# Recognizing a helical face and a strand edge on DSCD75

The binding site on mesenchymal stem cell protein DSCD75, from Rhodospirillales, posed two chemical problems at once. Its helices presented largely nonpolar side chains to be shielded from water, while a neighbouring strand offered backbone groups for hydrogen bonding, with charged residues scattered around both. A 76-residue minibinder had to span these unlike surfaces. All structures and binding changes described here were computed, not measured.

Target sequence: MNLWLRLLRVIVGALLGRRIGLFKASALTFRVWPTDLDLNIHMNNARYLSVMDLGRTDLIIRTGLHKLMLRHKWQAVIGGATVRYRRPLKPFQRFDLSTRLLYWDDRWIYLEQTITTADGAVACSAMVKAVFTAGGKRVSPAETVAAAGHDAPSPEVPGWVNAWQAMEQTADTARAV

Starting binder: MTLEEMGDALSPEQKRQAVEAMERFMKFQEPMRRAAEEGEVTTIVIPGWNGKPGGYDNLVHIAYSLDDEAIERLTN

At the start, the binder's first two helices lay against the target's helices, its second strand ran along target A81 to Y85, and its third helix reached target K137 and R138. Each variant was made by mutating the best binder so far, the incumbent, and was compared with it.

## L10->K

Binder L10, in the loop after the first helix, rested against target V12 and L16. Introducing L10->K was predicted to lower binding, and the incumbent stood. No reliable pose emerged, but a charged amine was probably a poor partner for two hydrocarbon side chains.

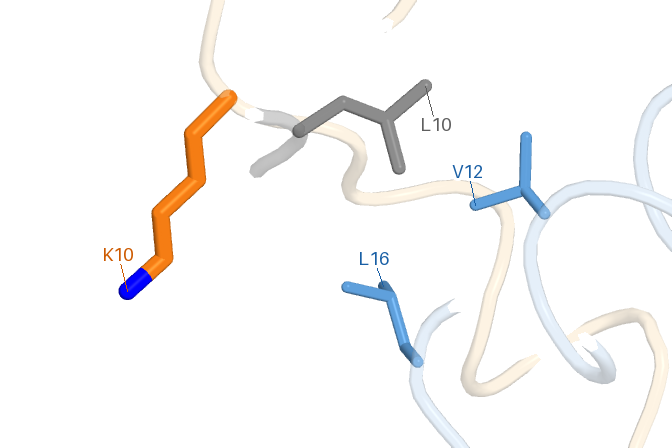
L10->K laid onto the earlier pose, with the old side chain gray, the new one orange, and target V12 and L16 blue. Throughout, dashed lines are the polar contacts of just the one model drawn; the text follows the consensus of the predictions, so the two can differ.

## A21->L

Binder A21, in the second helix, touched only target I11. Predicted binding by the A21->L variant surpassed that of the incumbent, which it replaced. Leucine kept that contact and also reached target L15, I61, H66 and L70. It probably filled a largely nonpolar hollow between helices that a methyl group had left open.

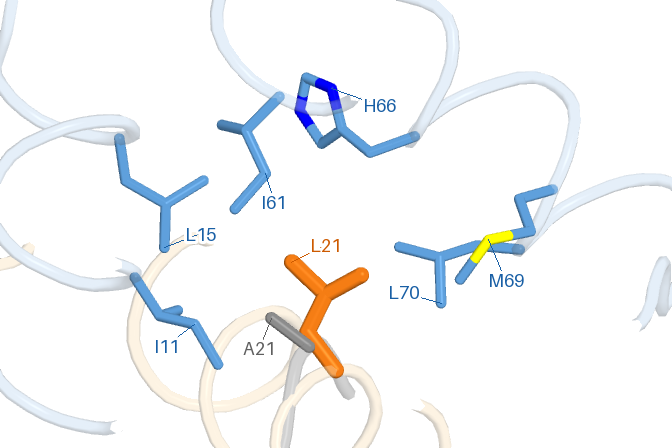
A21->L among target I11, L15, I61, H66, M69 and L70.

## Q14->W and I62->W

Binder Q14, in the second helix, hydrogen-bonded to the backbone of target L15, while binder I62, in the second strand, paired its backbone with target A81. What Q14->W and I62->W did to modelled binding was weaken it greatly, and both were dropped. The complex could not be placed with confidence. A lost hydrogen bond or crowding by either indole ring could have been responsible.

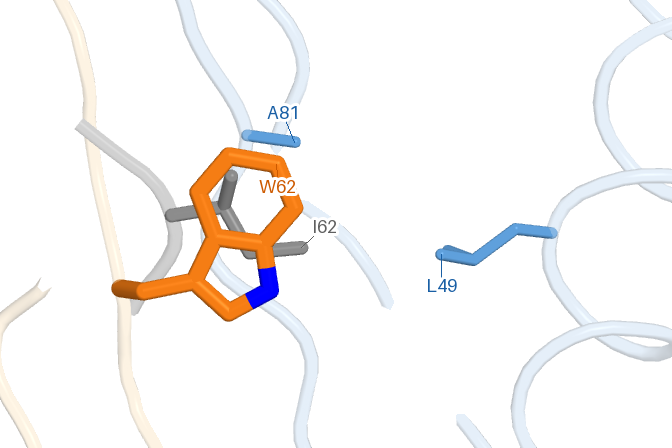
I62->W laid onto the earlier pose, beside target L49 and A81.

## Q17->E

Binder Q17, in the second helix, lay against target L70. The model suggested that Q17->E left affinity about where it was, so the incumbent remained. Glutamate formed a salt bridge with target K67. Such pairs compete with hydration, which may explain why this one brought no clear benefit.

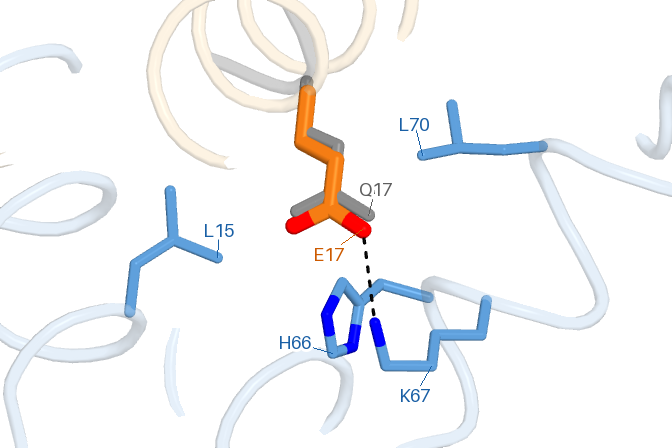
Q17->E with target L15, H66, K67 and L70.

## L21->P

Binder L21 sat among target I11, L15, I61, H66 and L70. The prediction flagged L21->P as probably far looser than the incumbent, and leucine stayed. No dependable pose was found. Proline lacks the amide hydrogen needed within a helix, so it likely distorted the second helix as well as giving up leucine's reach.

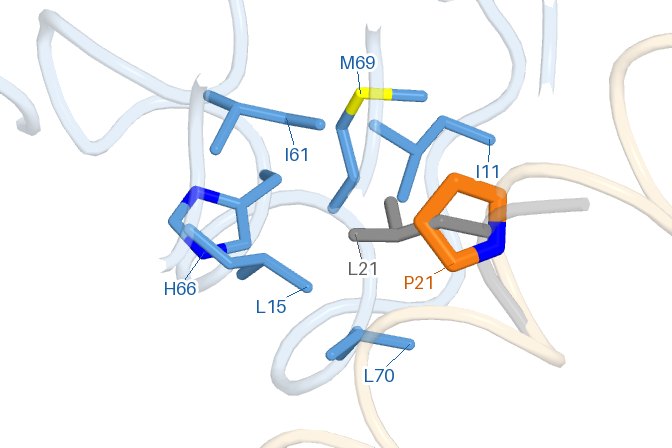
L21->P with target I11, L15, I61, H66, M69 and L70.

## R24->M and I62->V

Binder R24, in the second helix, touched target M69 and the similarly charged K73, and hydrogen-bonded to the backbone of target W74. Binder I62 paired with target A81. Predicted affinity for the variant with R24->M and I62->V stayed about the same, and neither was kept.

Methionine retained only target M69, and valine merely grazed target A81 and T82. Relief of charge repulsion may have offset the lost hydrogen bonds, although the two mutations could not be judged separately.

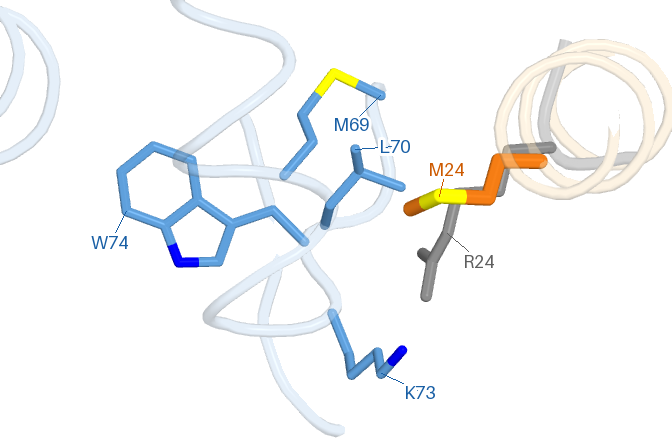
R24->M with target M69, L70, K73 and W74.

## A63->D

Binder A63, in the second strand, had no lasting contact with the target. Introducing A63->D was predicted to raise binding, and this variant became the incumbent.

The aspartate lay near target E168, a pairing of like charges that did not explain the gain. Elsewhere, binder M32 gained contact with target V77, and binder Y56 with target Y85 and P88, so the benefit may have been indirect.

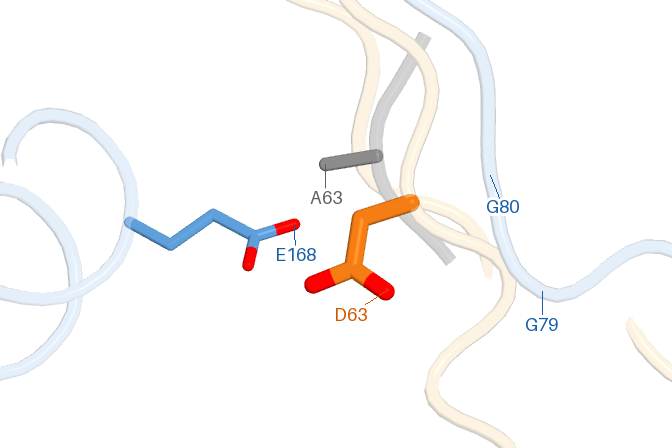
A63->D with target G79, G80 and E168.

## T42->W and I62->Y

Binder T42, in the first strand, brushed target R175, and binder I62 made its backbone bond to target A81. Computed binding with T42->W and I62->Y trailed that of the incumbent, which was retained.

Tryptophan lay against target R175. Tyrosine kept the backbone bond, contacted target L49, A81 and V83, and hydrogen-bonded to target Y85. These added contacts did not account for the loss, though fitting either large ring may have introduced strain.

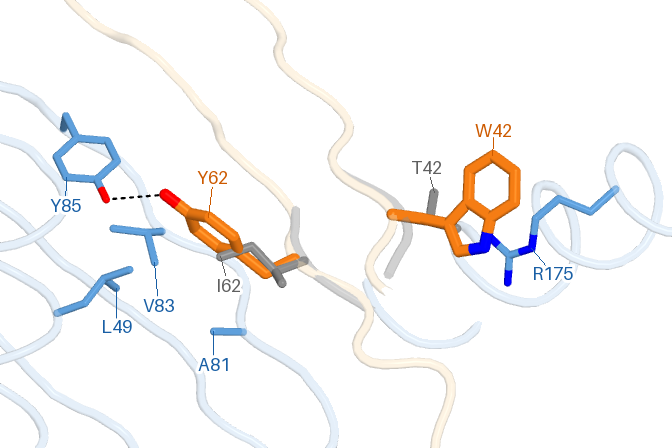
I62->Y and T42->W with target L49, A81, V83, Y85 and R175.

## I71->N and N76->H

Binder I71, in the third helix, leaned on target T133, and the binder's terminal N76 skimmed target G135 and G136. The predicted effect of I71->N with N76->H was to weaken binding sharply, and neither was carried forward.

Neither new residue held a steady contact, and the pose shifted. Binder Q29 lost its hydrogen bond to target D53, and binder P31 and M32 left target V77. Removing a nonpolar anchor at position 71 was a plausible cause, but that mutation was not tested alone.

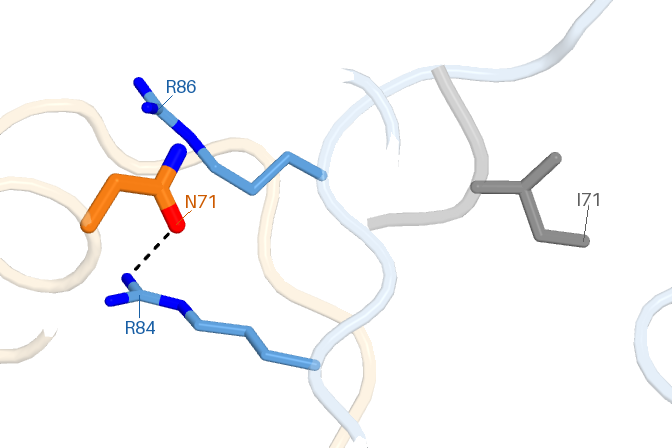
I71->N, with the old binder laid onto the new pose and target R84 and R86 drawn.

## D57->R and T75->I

Binder D57, in the second strand, formed a salt bridge with target R84, and binder T75, in the third helix, touched target Q75. The model suggested that D57->R with T75->I left affinity lower than before, so the incumbent held.

Isoleucine still met target Q75, whereas arginine lost the bridge and only brushed target Y85. Second-helix contacts with target D53 and V77 also disappeared. Charge reversal beside a target arginine seemed the likelier cause, though either mutation could have contributed.

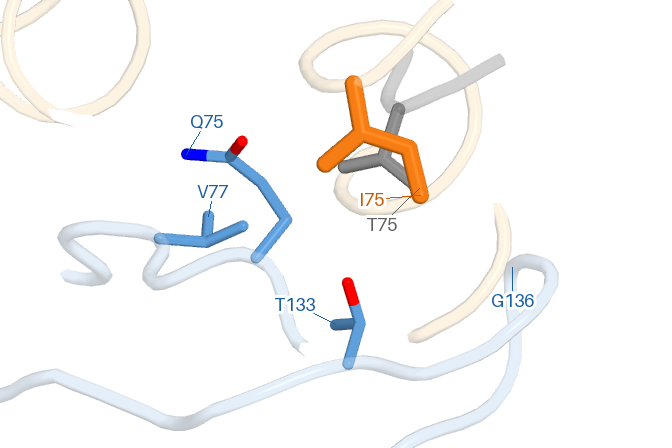
T75->I with target Q75, V77, T133 and G136.

## L59->T

Binder L59, in the second strand, rested on target T82. In the prediction, L59->T was probably indistinguishable from the incumbent, and it was not adopted. Threonine made only glancing contact with target T82, V83 and R84, while binder D57 gained a backbone bond to target Y85. Threonine's preference for strands may have compensated for reduced packing.

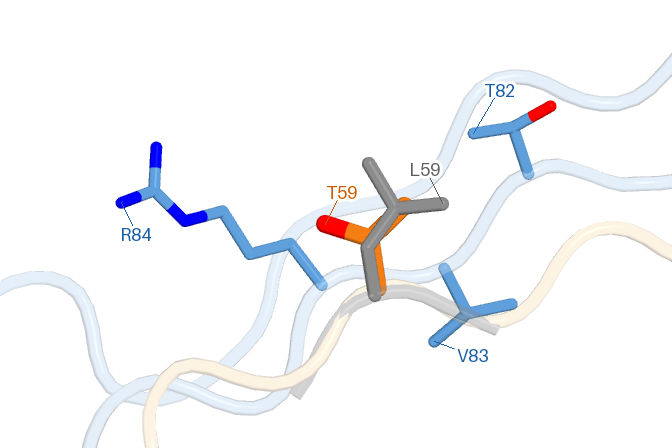
L59->T with target T82, V83 and R84.

## A18->I and L21->A

In the second helix, binder A18 lightly touched target I11 and L15, one turn from binder L21 in its hollow. Predicted affinity for the variant with A18->I and L21->A went down steeply, and the incumbent stayed.

Isoleucine met target I11 and V12, but alanine again reached only target I11. Given the earlier comparison of alanine and leucine, emptying the hollow probably contributed, and bulk added nearby did not make up for it.

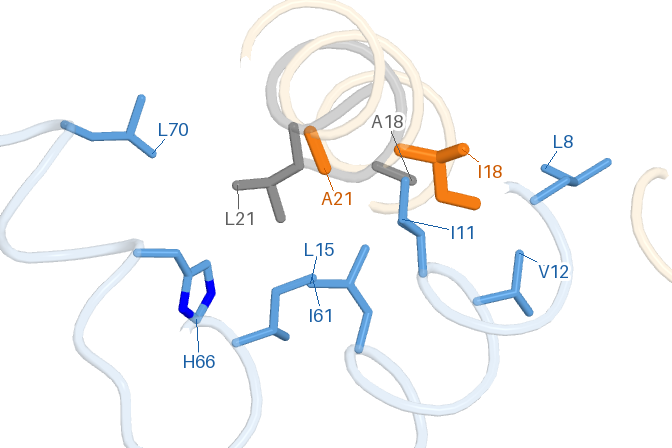
L21->A and A18->I with target L8, I11, V12, L15, I61, H66 and L70.

## P31->I and W49->P

Binder P31, in the second helix, touched target V77, while binder W49, in a loop, had no stable target contact. Introducing P31->I and W49->P was predicted to raise binding greatly, and both entered the incumbent.

Isoleucine contacted target Q75 as well as V77, while the new proline had no steady partner. Binder F25 exchanged target T57 for target W4, D53 and L54, and binder L21 lost target L15. Removing proline may have regularized the helix, and adding one may have stiffened the loop, but neither mutation could be credited alone.

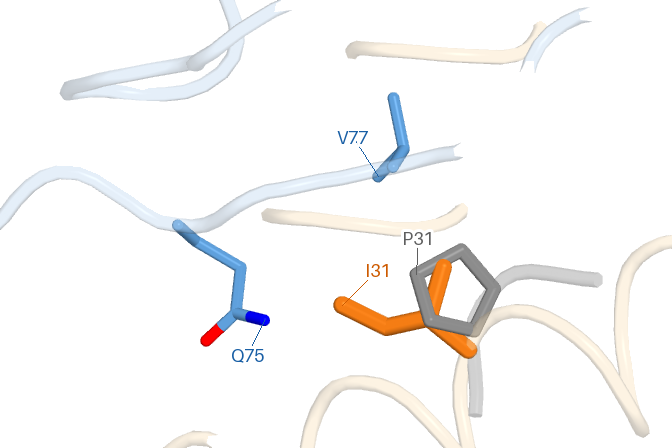
P31->I with target Q75 and V77.

## M22->F and V60->L

Binder M22, in the second helix, lay against target L7, L8 and I11. Binder V60, in the second strand, paired with the backbone of target V83 and touched target Y85. Modelled binding with M22->F and V60->L resembled that of the incumbent, which remained.

Phenylalanine added target W4, and leucine reproduced valine's contacts. Both positions apparently tolerated a larger nonpolar group, with no net reward.

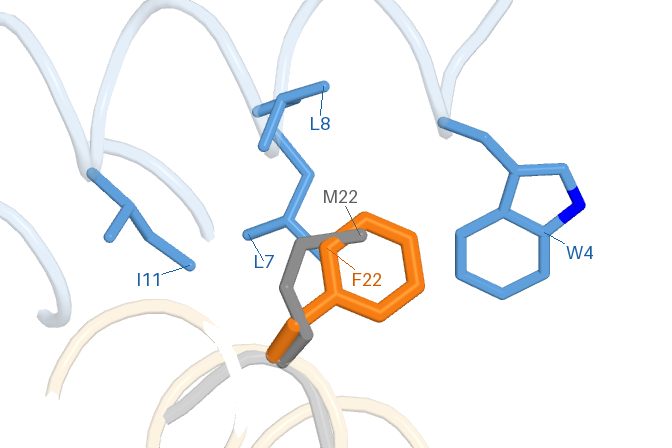
M22->F with target W4, L7, L8 and I11.

## L59->T and S65->N

Binder L59 now contacted target T82, R84 and M167, and binder S65, in a loop, grazed target G79. What L59->T and S65->N did to predicted binding was leave it essentially as it was, and neither was retained.

Threonine skimmed target T82 to R84, and asparagine target G79 and R175. Neither side chain appeared to bear much of the interface.

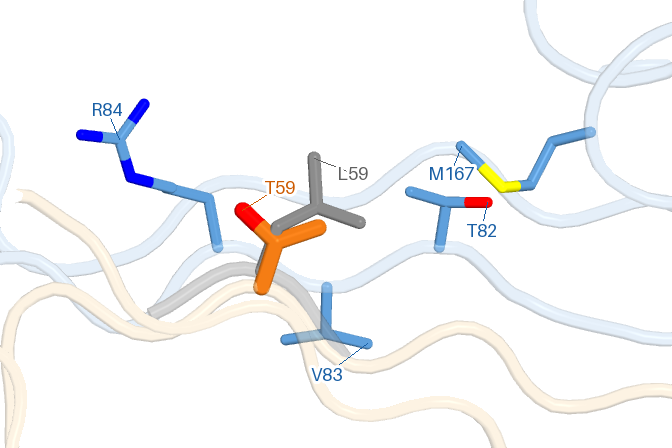
L59->T with target T82, V83, R84 and M167.

## F25->H and L59->T

Binder F25, in the second helix, met target W4, L7, D53 and L54, while binder L59 still touched target T82, R84 and M167. The model suggested that F25->H with L59->T left affinity roughly unchanged, and the incumbent was kept.

Histidine preserved the ring's contacts except target W4, and threonine again touched the target strand lightly. A flat ring of either kind seemed sufficient at position 25.

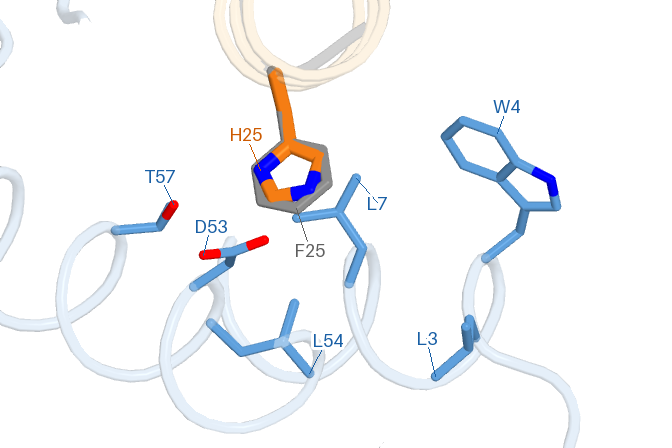
F25->H with target L3, W4, L7, D53, L54 and T57.

## The resulting design and the site's preferences

The best design carried A21->L, P31->I, W49->P and A63->D. Its predicted binding was far better than that of the start, and its interface was modelled with confidence.

Final binder: MTLEEMGDALSPEQKRQAVELMERFMKFQEIMRRAAEEGEVTTIVIPGPNGKPGGYDNLVHIDYSLDDEAIERLTN

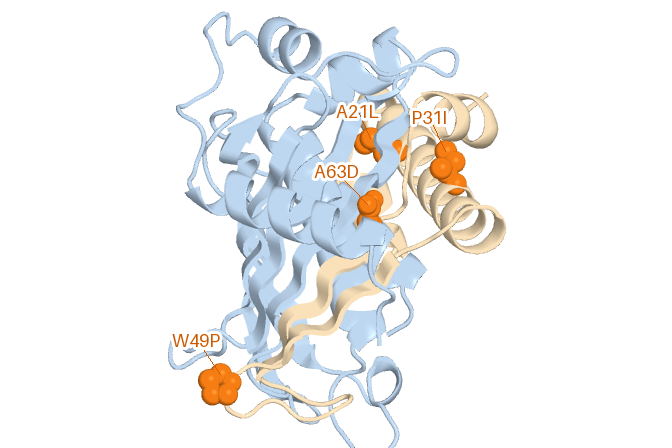
The whole final complex, with the target pale blue, the binder pale orange, and side chains that differ from the start as orange spheres.

On the helical face, the predictions favored leucine at binder position 21, reaching target I11, I61, H66 and L70, and a nonpolar residue at position 10 against target V12 and L16. They disfavored alanine or proline at 21 and lysine at 10. Methionine or phenylalanine served at binder position 22, and phenylalanine or histidine at 25. Isoleucine at 31 and proline at 49 were favored as a pair, and aspartate at 63 for reasons its contacts left unclear.

Along the target strand, the favored design paired the backbone of binder residues 57 to 64 with target G79, A81, V83 and Y85, while leucine and threonine served about equally at binder position 59. More tentatively, because the evidence came from paired mutations, the predictions favored keeping an acid at 57 opposite target R84 and a nonpolar side chain at 71 against target T133, and avoiding large aromatic residues at binder positions 14, 42 and 62.